Q: The target is a bacterial phage envelope protein, with this sequence: MFTIAQIKEAHNKVKSGADFPKYIQDLINLGVIGYDTFVTDGHVEYFGSNNYRTTAKETYDTLAVATSANKERFIELLVMHQEGQTDYLTFCQQAAQCGIAQWTVNIIDKTCTYYDCNQNSILIEKIPL

The starting minibinder is: MSEGERRLARAYRRWNREMRRLGEPGGFQRLERAFLAFLRLIGEYPEVFLEHFPDEGFEEAFRFYLEHSDDPEVREAARRALRILREAQ

The two are predicted to dock like this:
């Protein structure tokens, strides 16, 4: 069963962007399938086979997540963030206001999926892995 | 410092920054875009790249994106960079 310490160790071995393939392989070798990021406080749950989960602590004070998703506005803000126009906390605040409660990266499926408060899939992105 | 060296260094630093921020939304996409920018500059300034950027994993990274990227521009840039690196050996 992998731990947060093992995941941090894998990340700490990274010296440059050139280490990306080894970093991904290290996570796969640990048994990591993906992770959920929760908008309300920034905590992350890494998950593996057999419903195994382990949690990295929250990273910011609680945000209120709107009960209804605004997909079009979220996409605009996501593109702006991907272009470097906002920092992470600002993006998370915007995501909360747009009703996005979490997103899930799946390393095996090569997707990032954004969910509302009711676990409805709002947006699915393919990720380059 | 030459213009090629400055541009390569900036792109290299951006690529490394995106690797450290990978867990943020769109991190994988930003990493690939930053890498493409670096790859294009390798193609433009291959001698500067070879002289100033020692290979500690570039061959594996170039091969990874050549094999796995869905973006034909990334694949072509990676193929060229890989050829540059291997021909210098």
């Amino acid at each position: 069963m992998f731990t947060i310490a093992q995941i941090k160790e894998a990340h700490n071995k990274v010296k440059s962007g050139a280490d990306f393939p080894k970093y991904i392989q290290d996570l796969i070798n640990l048994g990591v399938i993906g992770y959920d990021t929760f908008v309300t406080d920034g905590h992350v749950e890494y998950f593996g086979s057999n419903n195994y989960r382990t949690t990295a602590k929250e990273t910011y004070d609680t945000l209120a997540v709107a009960t209804s998703a605004n997909k079009e506005r979220f996409i605009e803000l996501l593109v702006m963030h991907q272009e470097g126009q906002t920092d992470y906390l600002t993006f998370c605040q915007q995501a909360a206001q747009c009703g996005i409660a979490q997103w899930t990266v799946n390393i095996i499926d090569k997707t990032c999926t954004y969910y509302d408060c009711n676990q409805n899939s709002i947006l699915i992105e393919k990720i380059p892995l | 410092m030459s213009e090629g060296e400055r541009r390569l260094a900036r792109a290299y630093r951006r690529w490394n920054r995106e690797m450290r921020r990978l867990g943020e939304p769109g991190g994988f996409q930003r990493l690939e875009r930053a890498f493409l920018a670096f790859l294009r500059l390798i193609g433009e300034y291959p001698e500067v790249f070879l002289e100033h950027f020692p290979d500690e994993g570039f061959e594996e990274a170039f091969r990874f994106y050549l094999e796995h990227s869905d973006d034909p521009e990334v694949r072509e840039a990676a193929r060229r960079a890989l050829r540059i690196l291997r021909e210098a050996q």

A: All structures and outcomes here are computed from structural predictions, and none is measured in an assay.

Q: With the binder's Tyr12 changed to Phe and Leu31 to Ile, is binding tighter or looser than in the starting baseline?

A: Much looser, by prediction. Residue 12 still only grazes target Ser16, and Ile31 meets target Phe20 as leucine did, so the contacts don't explain the loss. Isoleucine branches close to the backbone and may suit the second helix less well.

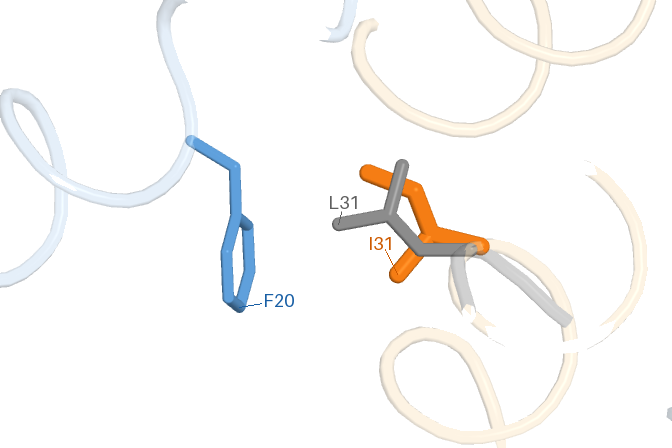
Leu31 to Ile beside target Phe20, with the old side chain gray, the new one orange and target residues blue. In every panel, a dashed line is a polar contact in that particular model; a bond that most other predictions lack is treated as absent in the text.

Q: Do Arg20 to Phe, Leu22 to Arg and Phe28 to Asn make a stronger binder or a weaker one?

A: A weaker one, as modelled. The binder's new Phe20 reaches target Val14 and Lys15, and Arg22 adds a hydrogen bond to target His11. However, Phe28 lay against target Phe20, Val105, Ile127, Pro128 and Leu129, and asparagine keeps only the last two. Its backbone hydrogen bonds probably cannot make up for uncovering that hydrophobic patch.

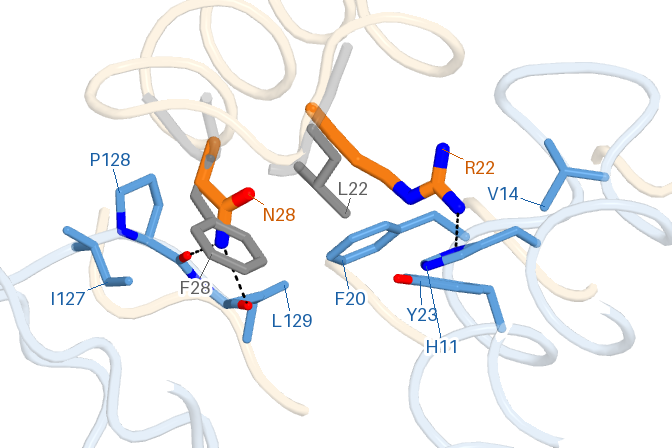
Phe28 to Asn and Leu22 to Arg, with target His11, Phe20, Tyr23, Pro128 and Leu129.

Q: Characterise the effect of Gly26 to Thr and Arg30 to His.

A: Unfavourable: predicted binding suffers. Both new residues hydrogen-bond to target His81, and His30 also to the backbone of target Gln82, but binder Pro25 loses target Phe91. Thr26 now touches that ring, so it may be crowding the loop where glycine left room.

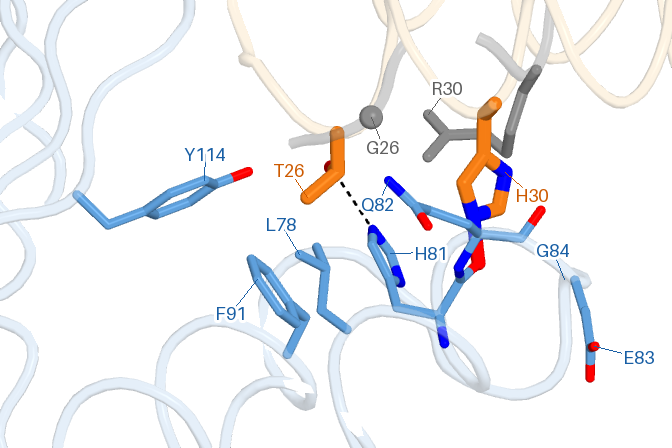
Arg30 to His and Gly26 to Thr, with target His81, Gln82 and Phe91.

Q: Do Asn16 to Gln, Glu24 to Val and Phe64 to Tyr tighten or loosen binding?

A: They are predicted to loosen it greatly. Each position keeps its partners, and Tyr64 adds a hydrogen bond to the backbone of target Leu129. Yet binder Pro25 parts from target Phe91, and binder Tyr65 from target Phe20. Those losses may matter, but no single edit can be blamed.

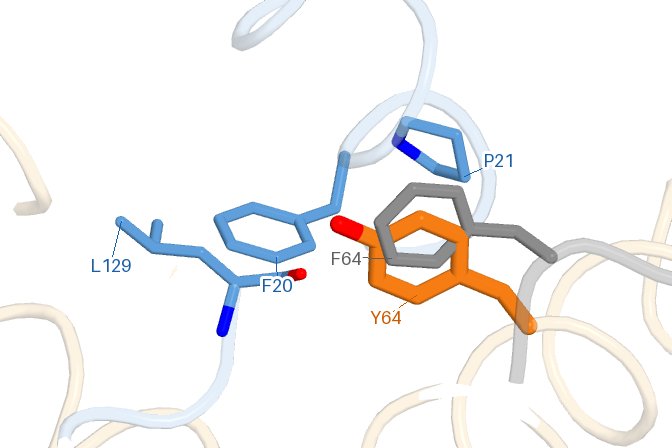
Phe64 to Tyr, with target Phe20, Pro21 and Leu129.

Q: Is a variant with Arg21 to Asn, Gln29 to Ile and Leu31 to Trp stronger or weaker?

A: Far weaker in the prediction, which cannot place it reliably on the target. Binder Arg21 had no stable partner and Gln29 only skimmed target residues 125 to 127, whereas Leu31 rested against target Phe20. Tryptophan may be too bulky there.

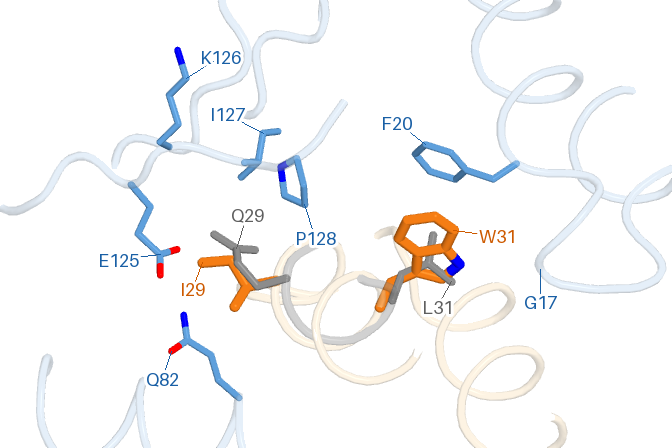
Gln29 to Ile and Leu31 to Trp, with target Phe20, Glu125, Lys126 and Ile127.

Q: What is the effect of Leu22 to Met and Gly57 to Phe?

A: Very unfavourable for predicted binding. Met22 keeps leucine's partners, target Phe20 and Tyr23. Phe57, at the fourth helix, only brushes target Ala18 and Lys22, so its ring finds little to cover. The contacts offer no clear cause for so large a drop.

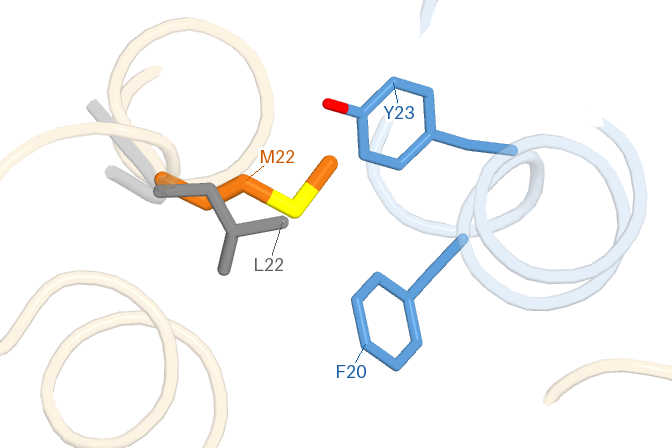
Leu22 to Met, with target Phe20 and Tyr23.

Q: With Arg20 to Gln and Phe64 to Tyr, is binding tighter or looser?

A: Tighter, by prediction, and this becomes the baseline. Gln20 skims target His11, as arginine did, and now Val14 too. Tyr64 keeps an aromatic ring against target Phe20, Pro21 and Leu129. These small differences don't explain the gain, but they suggest that tyrosine alone did not cause the earlier loss.

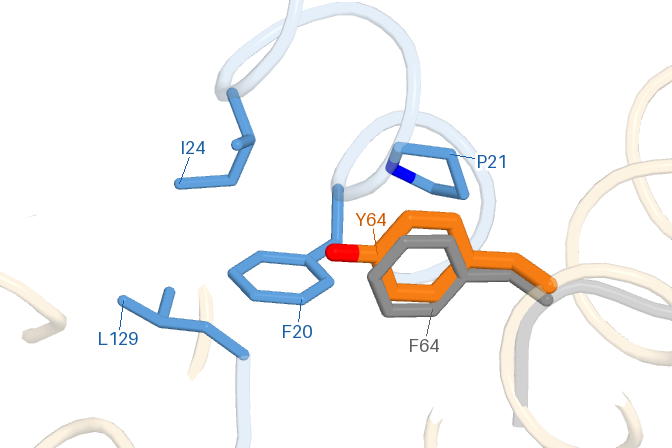
Phe64 to Tyr, with target Phe20, Pro21, Ile24 and Leu129.

Q: Do Asn16 to Asp, Tyr64 to Phe and His68 to Asn give a stronger or weaker binder?

A: A much weaker one, as computed. Phe64 keeps its partners and Asn68 moves closer to target Leu129, but Asp16 loses its hold on target Ser16 and its hydrogen bond to the target's Gly17 backbone. Aspartate normally has no side-chain hydrogen to donate, which could be the reason.

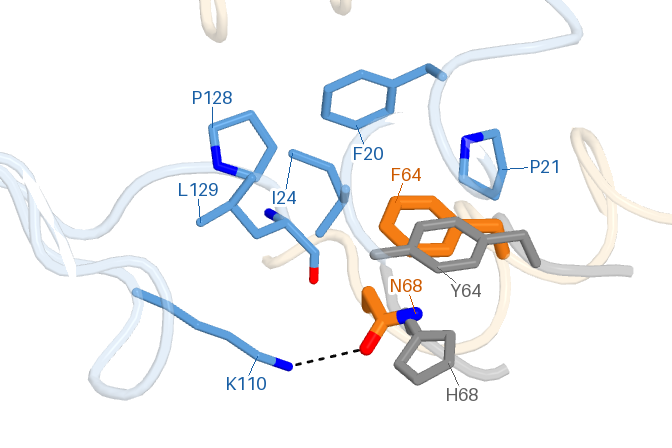
Tyr64 to Phe and His68 to Asn, with target Phe20, Pro21 and Leu129.

Q: Characterise Arg21 to Val and Glu60 to Asp.

A: Neutral: predicted binding is about the same, so the baseline stays. Val21 gives up arginine's faint contacts with target His81 and Thr86, and the shorter Asp60 draws back from target Pro21. Both positions seem peripheral.

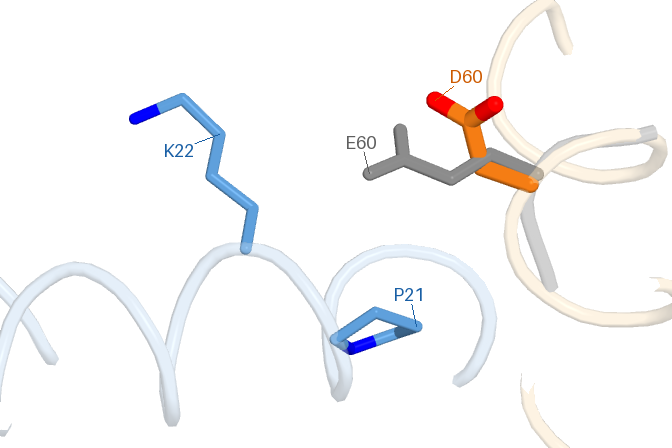
Glu60 to Asp, with target Pro21 and Lys22.

Q: Do Glu24 to Asp, Pro25 to Leu, Gln29 to Val and Arg30 to Phe tighten or loosen the complex?

A: They loosen it sharply in the model. Pro25 nestled among target Tyr88, Phe91 and Trp103; leucine keeps only Tyr88 of these, and Asp24 leaves that ring. Phe30 spreads over target Leu78, His81, Gln82, Tyr88 and Phe91, while Val29 reaches target Ile127. These additions apparently cannot compensate for rearranging a loop that proline may have braced.

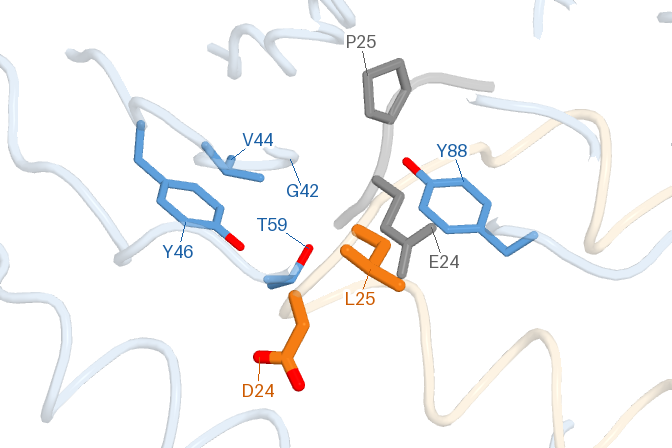
Pro25 to Leu and Glu24 to Asp, with target Val44, Tyr46, Thr59 and Tyr88 and the old binder laid onto the new pose.

Q: Is the variant with Glu24 to Ser, Gln29 to Asn, Leu31 to Arg and Glu32 to Val stronger or weaker?

A: Far weaker, by prediction. The edited positions keep their partners, and Arg31 adds a hydrogen bond to the backbone of target Pro128. But binder Met19 loses target Ser16 and Tyr23, and binder Pro25 trades target Tyr88 for Tyr114. A charge beside target Phe20 may unsettle the surrounding fit.

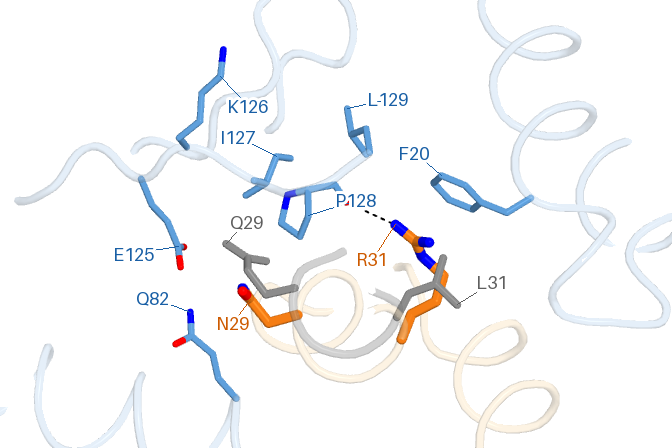
Gln29 to Asn and Leu31 to Arg, with target Phe20, Gln82 and Pro128.

Q: What is the effect of Glu32 to Pro, Arg33 to His, Ala61 to Tyr and Tyr64 to Phe?

A: Strongly unfavourable: predicted binding suffers and the binder shifts. Pro32 gains target Ile127 and Leu129, and His33 hydrogen-bonds to target Gln82 and Glu125. However, residue 64 loses target Phe20 and Leu129, and the binder's first helix sheds contacts. Tyr61 may act as a wedge against target Gly17 and Ala18, or proline may distort the second helix.

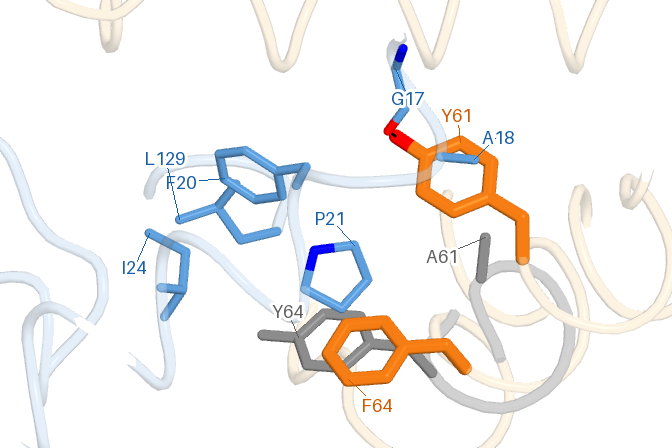
Tyr64 to Phe and Ala61 to Tyr, with target Gly17, Ala18, Phe20, Pro21 and Leu129.

Q: With Tyr12 to Phe, Asn16 to Thr, Glu44 to Arg and Gly57 to Gln, is binding tighter or looser?

A: Tighter in the prediction, and all four carry forward. Phe12 settles against target Ser16, and Thr16 preserves the hydrogen bond to the target's Gly17 backbone. Gln57 hydrogen-bonds to target Asp19 and lies along Lys22, a charged edge that plausibly suits a polar side chain. Arg44 has no stable partner. Binder Met19 trades target Ser16 and Gly17 for a backbone hydrogen bond to His11. No edit earns the credit alone.

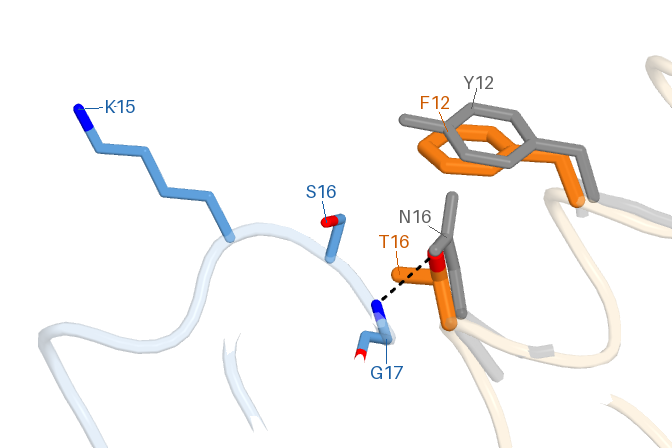
Asn16 to Thr and Tyr12 to Phe, with target Lys15, Ser16 and Gly17.

Q: Do Phe28 to Asn, Gln29 to His, Glu32 to Asp and Ala61 to Leu make it stronger or weaker?

A: Much weaker, as modelled, with no dependable placement on the target. Phe28 covered the hydrophobic patch, Gln29 and Glu32 flanked target Pro128, and Ala61 sat against target Ala18. Losing the ring is a likely contributor, as before, and leucine may add crowding.

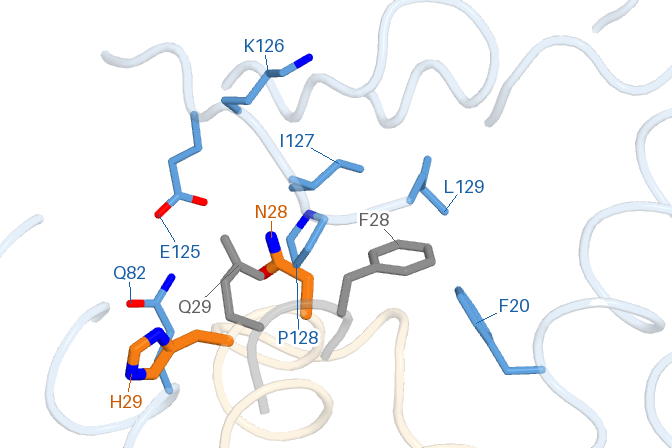
Phe28 to Asn and Gln29 to His, with target Phe20, Ile127, Pro128 and Leu129 and the variant laid onto the earlier pose.

Q: Characterise Glu60 to Ile and Glu76 to Arg.

A: Neutral: predicted binding hardly changes, and neither edit is kept. Ile60 rests against target Pro21, which glutamate only grazed, while residue 76 has no steady partner either way. A new salt bridge from binder Asp70 to target Lys126 brings no evident benefit.

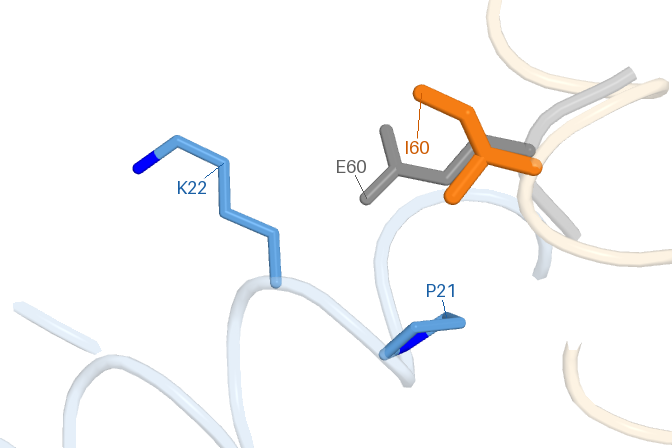
Glu60 to Ile, with target Pro21 and Lys22.

Q: Do Arg21 to His, Glu24 to Trp, Phe28 to Tyr and Tyr65 to Ile tighten or loosen binding?

A: They loosen it greatly, by prediction. Tyr28 hydrogen-bonds to target Tyr35 but loses target Phe20 and Pro128, perhaps because its hydroxyl repositions the ring. Trp24 lacks glutamate's hydrogen bond to target His81, and binder Leu22 also leaves target Phe20. Ile65 keeps its contact with that ring, while His21 has no stable partner.

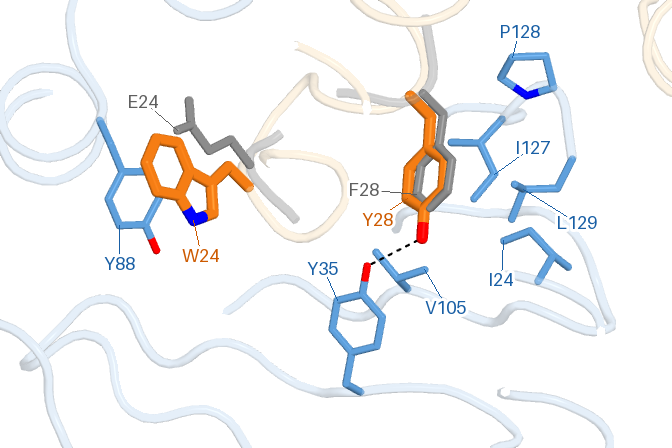
Phe28 to Tyr and Glu24 to Trp, with target Tyr35, Tyr88, Val105 and Pro128.

Q: Is the variant with Phe12 to His, Phe35 to Ala and Glu60 to Ile stronger or weaker?

A: Stronger, as computed, and it becomes the baseline. His12 hydrogen-bonds to target Ser16, which phenylalanine could only lean against. Ile60 just skims target Pro21, and binder Tyr65 loses target Phe20. The new bond is a plausible reason for the gain, though Ala35, without a steady target contact, could act through the binder's fold.

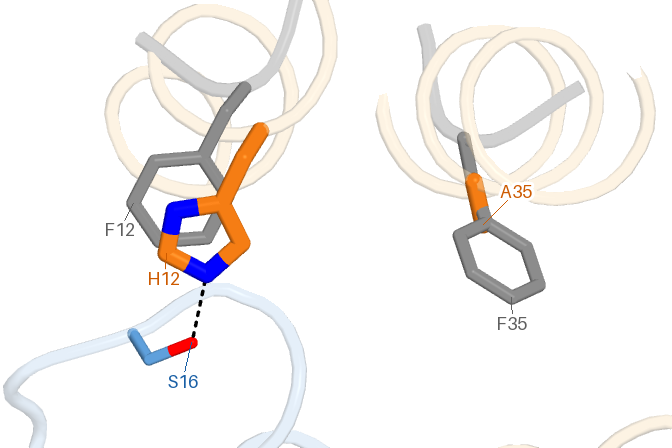
Phe12 to His and Phe35 to Ala, with target Ser16.

Q: What is the effect of Met19 to Lys and Gln29 to His?

A: Very unfavourable: predicted binding falls, and no reliable complex emerges. Met19 lay among target Val14, Phe20 and Tyr23, where burying a charge would probably be costly. His29, beside target Pro128, has now appeared in two variants without a reliable placement, so it may share the blame.

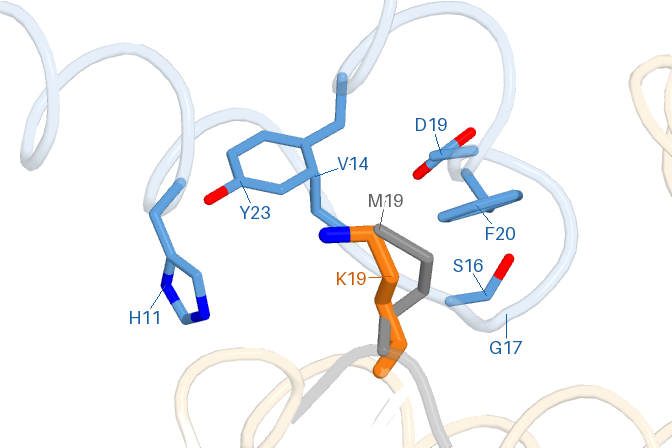
Met19 to Lys, with target His11, Val14, Phe20 and Tyr23.

Q: With His12 to Phe, Trp15 to Phe and Gln57 to Asp, is binding tighter or looser?

A: Much looser, by prediction. Asp57 forms a salt bridge with target Lys22, but residue 12 loses its hydrogen bond to target Ser16, and binder Met19 its backbone bond to target His11. Phe15 still meets target Gly17 and Ala18, though its smaller ring may cover them less well.

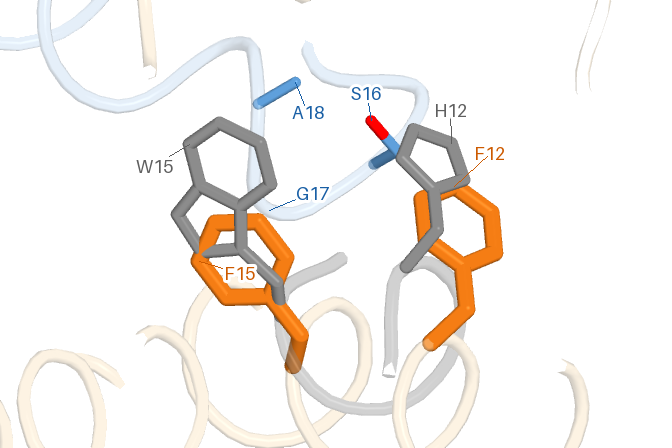
Trp15 to Phe and His12 to Phe, with target Ser16, Gly17 and Ala18.

Q: Which design is best overall?

A: The one carrying Tyr12 to His, Asn16 to Thr, Arg20 to Gln, Phe35 to Ala, Glu44 to Arg, Gly57 to Gln, Glu60 to Ile and Phe64 to Tyr. It is predicted to bind far better than the start, with a confidently modelled interface.

Its sequence is: MSEGERRLARAHRRWTREMQRLGEPGGFQRLERAALAFLRLIGRYPEVFLEHFPDEQFEIAFRYYLEHSDDPEVREAARRALRILREAQ

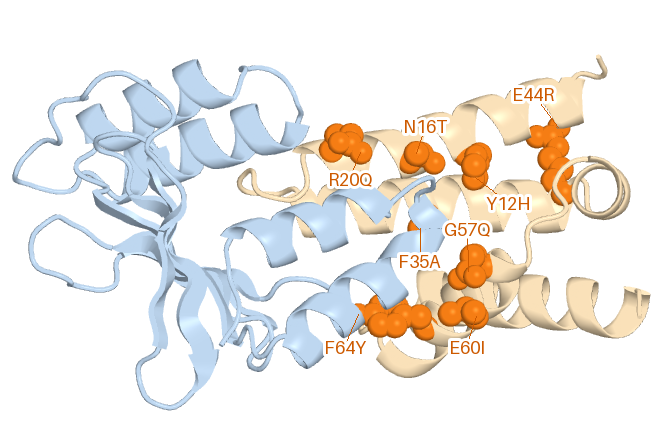
The final complex, with the target pale blue, the binder pale orange and side chains that differ from the start as orange spheres.

Q: What does this target want from a binder?

A: The predictions favour hydrophobic side chains around target Phe20: binder Met19, Leu22, Phe28, Leu31 and the ring of Tyr64. Phe28 also covers target Val105 and residues 127 to 129, while Pro25 fits among target Tyr88, Phe91 and Trp103. Along the target's Ser16 to Ala18 loop, they favour neutral hydrogen-bonding residues at binder positions 12 and 16, the broad ring of Trp15 and a small Ala61. Position 60 appears tolerant.

Because edits came in groups, individual causes remain inferences. Still, the predictions argue against charges at binder positions 16, 19 and 31, polar groups at 28, bulk at 61, and reshaping the loop around Pro25. They also disfavour trading hydrophobic contacts for extra hydrogen bonds.